# A minibinder against a STAS/SEC14 domain

The binder covered a largely hydrophobic surface formed by two target helices and the strands beside them, with charged side chains and loops around its rim. The target was a STAS/SEC14 domain-containing protein from unclassified Candidatus Riflebacteria. All structures and binding effects were predicted by computer, not measured.

Target sequence: MGVTFEKEDHIVVFTLAGINTVEQADEAFREAFGSPDDDRVYSVLVDARLSLRHRDLSEVSVVAELLTTYRKRIGNKCALVMDEKRPKSLELERRLAGFSLREKIEFALFYDIASAKDWIEELSDA

Starting binder: SLIEEVLELLFEASEIFREYGEEDEEAMERILSLLDRAEELAEGLSDEEKLRVFFFFILPFFV

Backbone model:
Amino acid sequence: MGVTFEKEDHIVVFTLAGINTVEQADEAFREAFGSPDDDRVYSVLVDARLSLRHRDLSEVSVVAELLTTYRKRIGNKCALVMDEKRPKSLELERRLAGFSLREKIEFALFYDIASAKDWIEELSDA
Amino acid sequence: SLIEEVLELLFEASEIFREYGEEDEEAMERILSLLDRAEELAEGLSDEEKLRVFFFFILPFFV
């Protein structure tokens, strides 16, 4: 229910559950990245497996602006963990890869948290 | 505005994808046409606006 986060070393895990509002996302982002006690840059993992998609255009736009505001606090790797049953398309994933290259943020899709964390940490242990 | 037009195209594409999924070939052709148009218009945006479009694209399709 809502948006929560947990910081784990250099990774911040945001969990989106049920009906999650723009206000809840704003609160979570501000708490995670806006605190004066923690100004570190984090690789972001978004766990959206239990999220119910209900946002309209204006709500999506607000969340996109929020992410843009905190861009300097976001590392070069972002992982999204999705429910396997959600519709997916190889063509849309290819479009995402193109955007990722341009914005210099590697974005990857997963179906479990362990795989996502392994991918985020992969660069350090190459 | 140009960015609002881009965001509307992306959102429309995501709504079609949500309703029909990848299995409907006509729907996918429409989705890809909307994405092509959005990408074309996005070339006229500032760097900050392009970043916002990038995050906007991710949310409705993958989140």

The binder had 63 residues in three helices, with helix 3 supplying most of the interface. Each trial altered the best design so far, called the parent.

## Helix 3 and the charged rim

Trial 1 made Glu48Arg, replacing a glutamate that only grazed target Thr68. Predicted affinity rose, and the change was kept. The arginine lay against Thr68 and formed a salt bridge with target Glu65, suggesting that this acidic spot suited a positive partner.

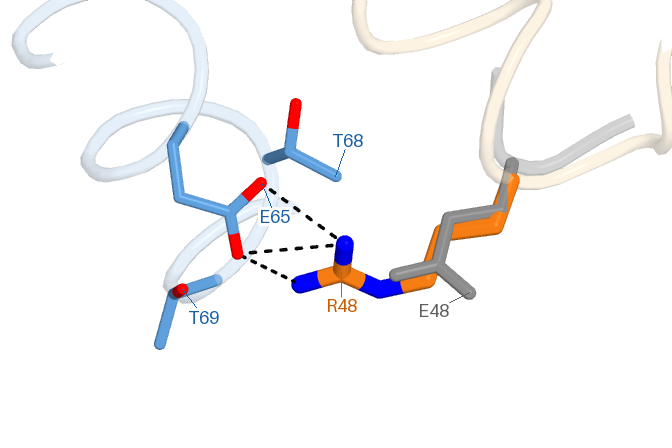
Glu48Arg, with the old side chain in gray, the new one in orange, and target Glu65, Thr68 and Thr69 in blue. Dashes in these pictures mark polar contacts in a single prediction; some don't hold up in repeat predictions, and the text doesn't count them.

In trial 2, Arg52Lys replaced an arginine that hydrogen-bonded to target Ser61, touched Ala64 and paired with Glu65. The computed verdict was beneficial, and Lys52 joined the parent. Lysine preserved those interactions and also packed against Ser61 and Glu65, perhaps because its slimmer tip fitted more closely.

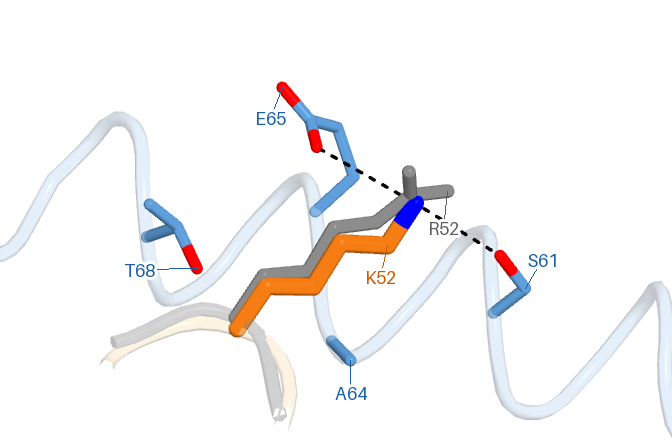
Arg52Lys beside target Ser61, Ala64, Glu65 and Thr68.

Trial 3 combined Leu35Ile + Arg48Glu. The leucine had touched target Arg95, and the arginine target Glu65 and Thr68. According to the model, the pair probably lowered affinity greatly, and it was dropped. Binder Ile35 still reached Arg95, but Glu48 put a negative charge near Glu65. Trading attraction for repulsion likely contributed, consistent with trial 1, though the isoleucine may have added to the cost.

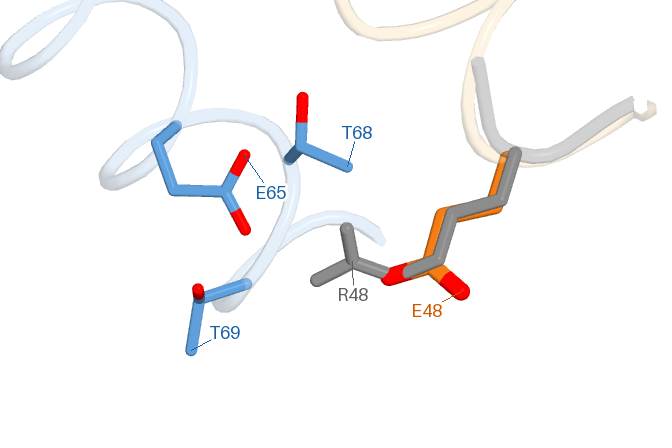
Arg48Glu beside target Glu65, Thr68 and Thr69.

Trial 4 introduced Leu51Ser + Phe57Val. The leucine had rested on target Thr68, Arg71 and Glu103, and the phenylalanine on target Arg95, Leu96 and Phe99. With both changes, expected affinity fell, so the parent stood. Serine hardly reached the leucine's partners, and valine lost Arg95. Either smaller side chain could have loosened the packing.

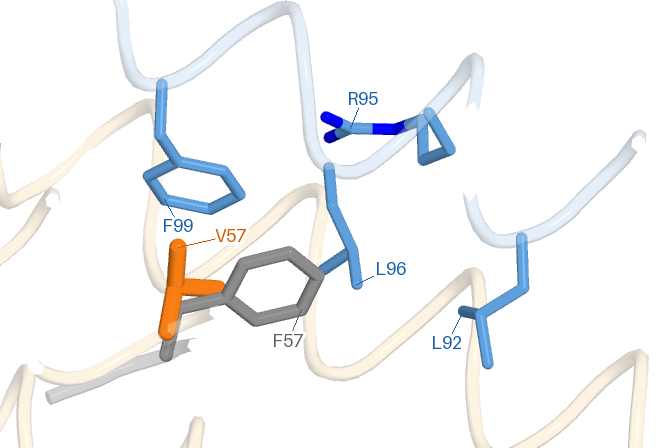
Phe57Val beside target Leu92, Arg95, Leu96 and Phe99.

Trial 5, Lys52Ala, changed the lysine that engaged target Ser61, Ala64 and Glu65. The prediction was strongly detrimental, and lysine stayed. The variant could not be placed reliably on the target. Alanine's methyl group can form neither a salt bridge nor a hydrogen bond, which plausibly explained the loss.

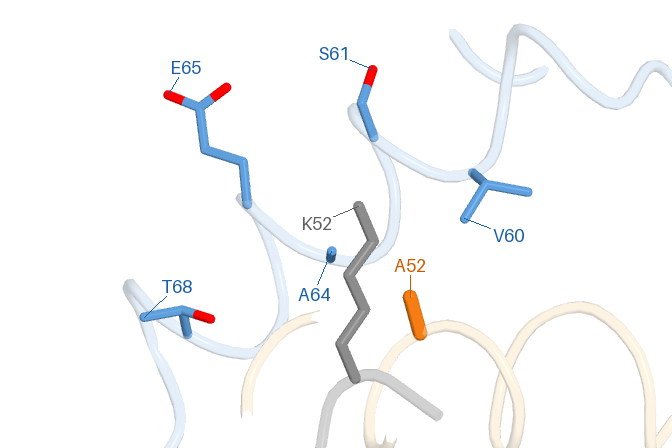
Lys52Ala beside target Ser61, Ala64 and Glu65.

## The aromatic side chains and their neighbors

Trial 6 made Phe11Trp + Glu39Tyr. The phenylalanine had lain against target Arg55, Asp56 and Leu57, while the glutamate paired with target Arg95 and touched Phe99. The model indicated that affinity probably dropped, and neither change was kept. Tryptophan exchanged Arg55 for target Val60, and tyrosine retained Phe99 without the salt bridge. The binder also lost contact with target His54. Added bulk, lost charge or both may have been responsible.

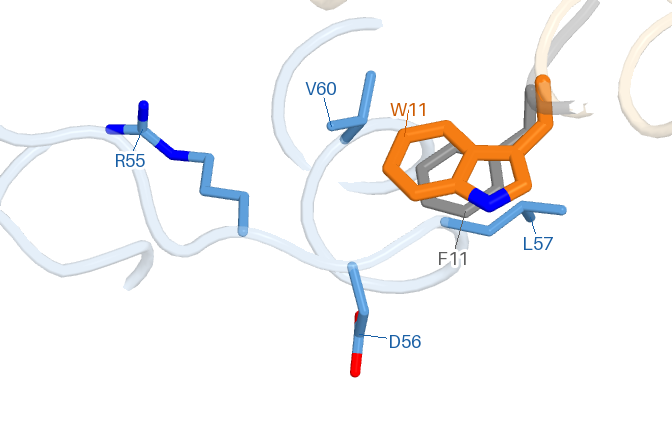
Phe11Trp beside target Arg55, Asp56, Leu57 and Val60.

In trial 7, Phe62Arg replaced a ring set among target Leu92, Glu93, Leu96 and Leu109. Predicted affinity fell steeply, and the parent was retained. No trustworthy bound arrangement emerged, possibly because burying a charge among leucines costs it the water that normally stabilizes it.

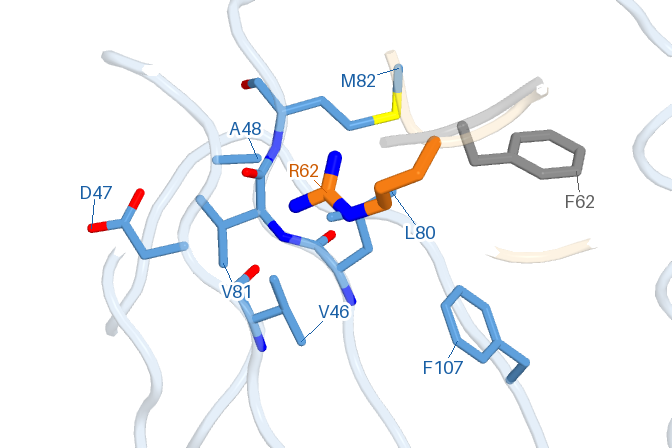
Phe62Arg, laid onto the parent's pose, near target Val46, Leu80, Met82 and Phe107.

Trial 8, Phe55Ile, changed a residue packed against target Ala64, Leu67, Thr68 and Ile105. The model judged it highly detrimental, and it was discarded. The isoleucine kept all of these partners except Ile105, a small difference that did not explain so large an effect. Its branching next to the backbone may have fitted this helical position poorly.

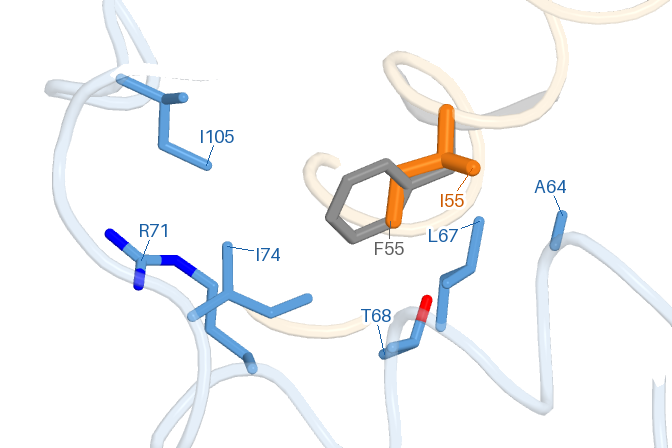
Phe55Ile beside target Ala64, Leu67, Thr68 and Ile105.

Trial 9 paired Phe11Tyr + Lys50Arg. The ring had contacted target Arg55, Asp56 and Leu57, and the lysine had just brushed target Arg102 and Glu103. By the model's estimate, binding probably weakened, so the parent remained. Tyrosine hydrogen-bonded to the Arg55 backbone, while the new arginine pressed against the similarly charged Arg102. Repulsion may have outweighed the new bond, but neither change was tested alone.

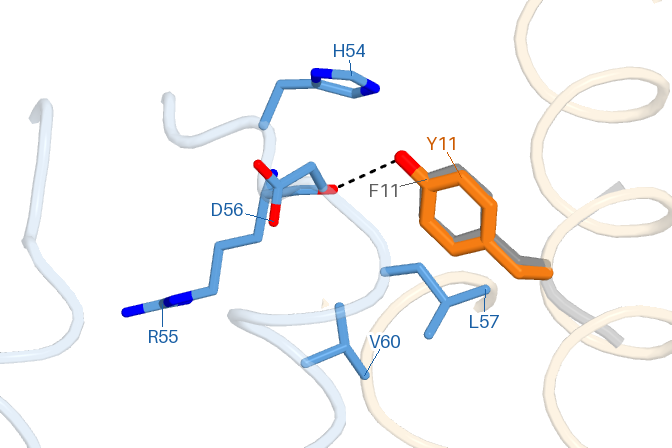
Phe11Tyr beside target His54, Arg55, Asp56 and Leu57.

Trial 10, Phe11Leu + Glu39Thr, revisited the ring on target Arg55, Asp56 and Leu57 and the glutamate on target Arg95 and Phe99. Expected affinity dropped sharply, and both changes were set aside. The binder's placement was too uncertain to read contacts from. Losing the flat ring, the salt bridge or both could have caused the decline.

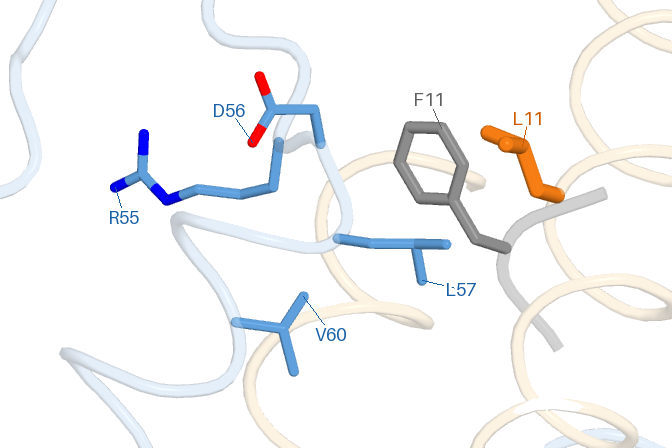
Phe11Leu beside target Arg55, Asp56, Leu57 and Val60.

Trial 11 made Phe55Thr + Phe56Ile. The first ring had covered target Ala64, Leu67, Thr68 and Ile105, and the second target Val60, Ser61 and Ala64. The computed effect was severely detrimental, and the parent stood. No dependable complex was obtained. Two adjacent smaller residues, both branched near the backbone, may have compromised the helix or its packing.

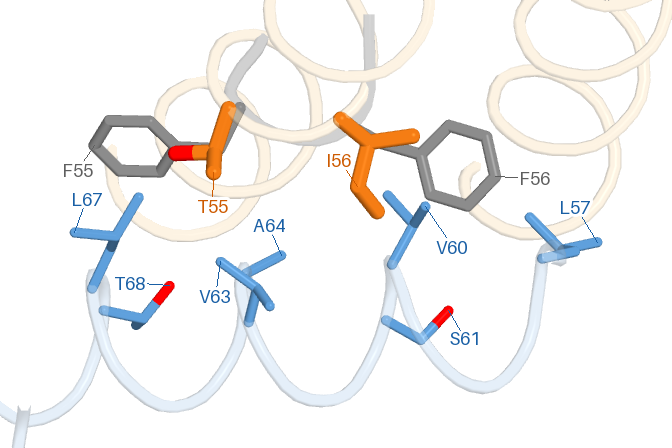
Phe55Thr + Phe56Ile beside target Val60, Ser61, Ala64, Leu67 and Thr68.

Trial 12, Phe55Asn, again replaced the ring on target Ala64, Leu67, Thr68 and Ile105. In the model, affinity probably changed little, and the change was not adopted. Asparagine touched Ala64 and Leu67 and hydrogen-bonded to Thr68, which may have compensated for its smaller surface. Like isoleucine, it lost Ile105, so that contact appeared dispensable.

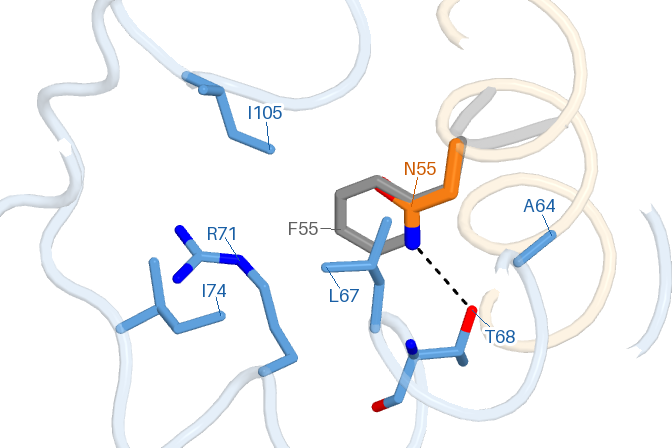
Phe55Asn beside target Ala64, Leu67, Thr68 and Ile105.

## Along the target's loops

Trial 13 combined Asp36Glu + Phe54Leu. The aspartate had formed a salt bridge with target Arg95, and the ring had met target Phe99, Ser100, Glu103 and Ile105. Predicted affinity held roughly steady, leaving the parent in place. Glutamate only skimmed Arg95, while leucine traded Ile105 for target Phe107. New packing nearby may have offset the lost bridge.

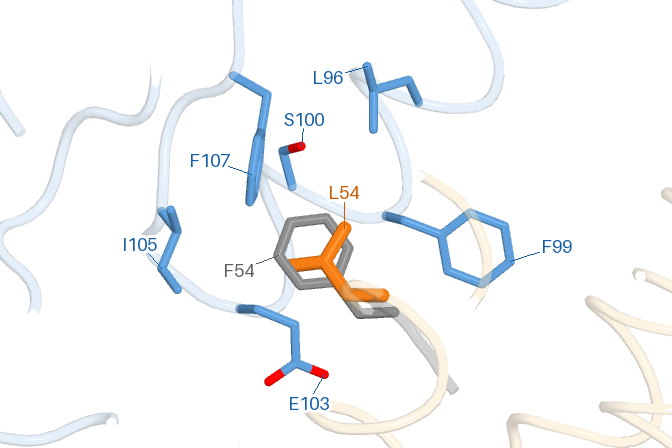
Phe54Leu beside target Phe99, Ser100, Glu103, Ile105 and Phe107.

Trial 14 made Glu22Gln + Leu32Lys, at residues touching target Ser89 and Glu91, respectively. The model found the pair inconsequential, and it was not carried forward. Glutamine shifted to target Pro87 and Lys88, and lysine stayed against Glu91 without forming a salt bridge. These peripheral sites seemed tolerant of polar replacements.

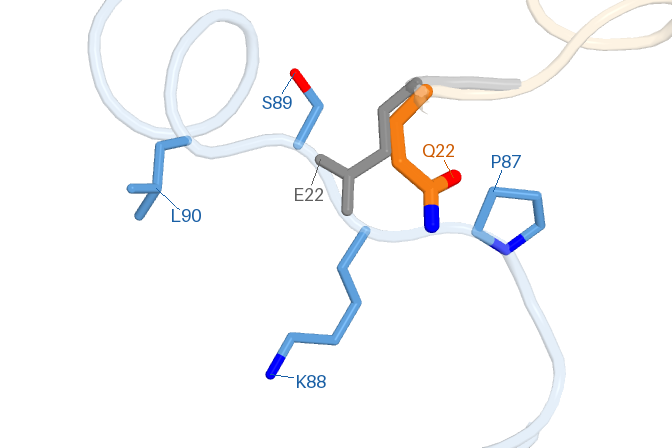
Glu22Gln beside target Pro87, Lys88, Ser89 and Leu90.

In trial 15, Val63Leu changed the binder's C-terminal residue, which rested on target Leu80. The prediction was that affinity probably stayed about the same, and valine remained. Leucine kept Leu80, reached target Val46 and made a backbone hydrogen bond to target Arg53. The added contacts did not explain the flat result.

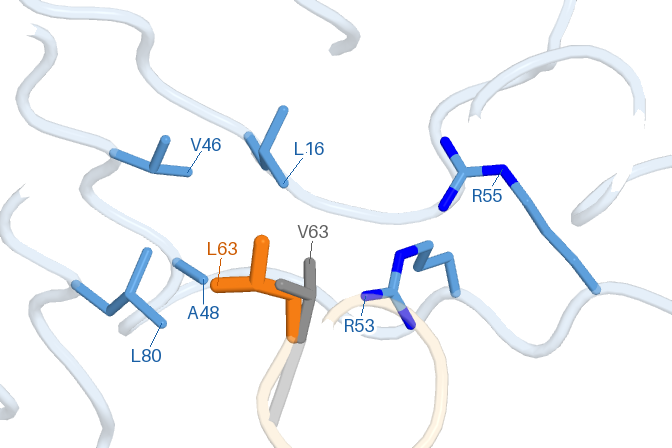
Val63Leu beside target Val46, Arg53 and Leu80.

Trial 16 introduced Glu22Asp + Pro60Ala. The glutamate had touched target Ser89, and the proline target Val60. With these changes, predicted affinity rose, and both were kept. Aspartate stayed on Ser89, and alanine made only faint contact with target Arg53 and Val60. Elsewhere, binder Arg18 left target His54 to hydrogen-bond to the Arg53 backbone, and binder Leu10 and Met28 gained packing. Proline lacks the backbone NH that helices use for hydrogen bonding, so replacing it may have let helix 3 settle, although the aspartate could also have contributed.

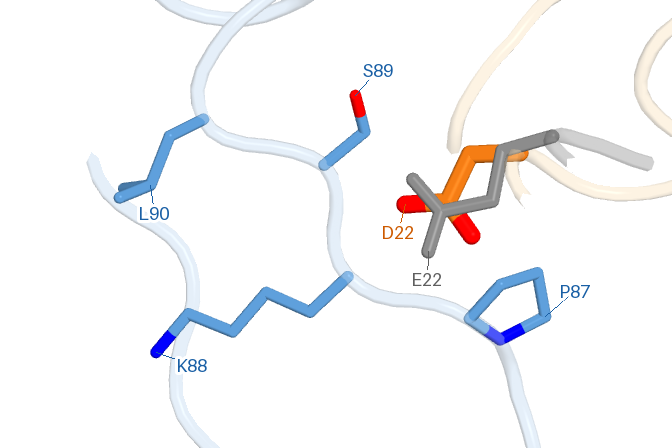
Glu22Asp beside target Pro87, Lys88, Ser89 and Leu90.

## The whole interface

The best design carried Glu22Asp + Glu48Arg + Arg52Lys + Pro60Ala. It was predicted to bind far better than the starting binder, and its interface was modelled with confidence.

Final binder: SLIEEVLELLFEASEIFREYGDEDEEAMERILSLLDRAEELAEGLSDREKLKVFFFFILAFFV

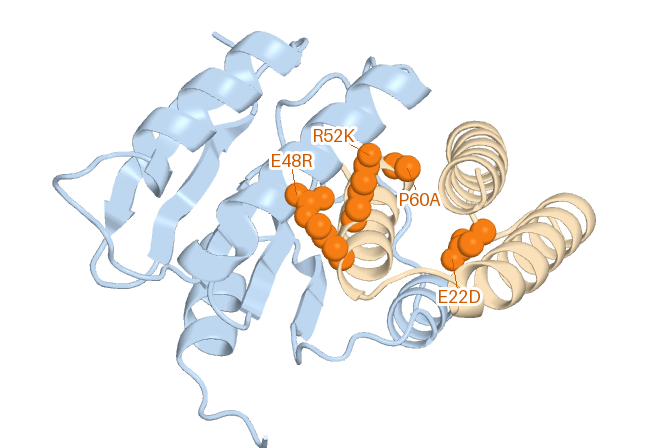
The final complex, with the target in pale blue, the binder in pale orange and the side chains changed from the start as orange spheres.

The predictions favored a hydrophobic face on helix 3, bordered by complementary charges. Binder Phe56 and Leu59 covered target Val60 and Ala64, while binder Phe57, Ile58 and Phe62 met the patch around target Leu92, Leu96 and Phe107. The clearest gains came from binder Arg48 and Lys52 facing target Glu65. Binder Asp22 and Ala60 were favored as a pair, and the case for retaining Phe11, Glu39, Leu51, Phe56 and Phe57 likewise rested on paired changes.

Among binder positions, 55 accepted phenylalanine or a hydrogen-bonding asparagine, and 32, 36, 54 and 63 tolerated the replacements tried. The predictions argued against an acid at 48, alanine at 52, isoleucine at 55 and arginine in the hydrophobic surroundings of 62.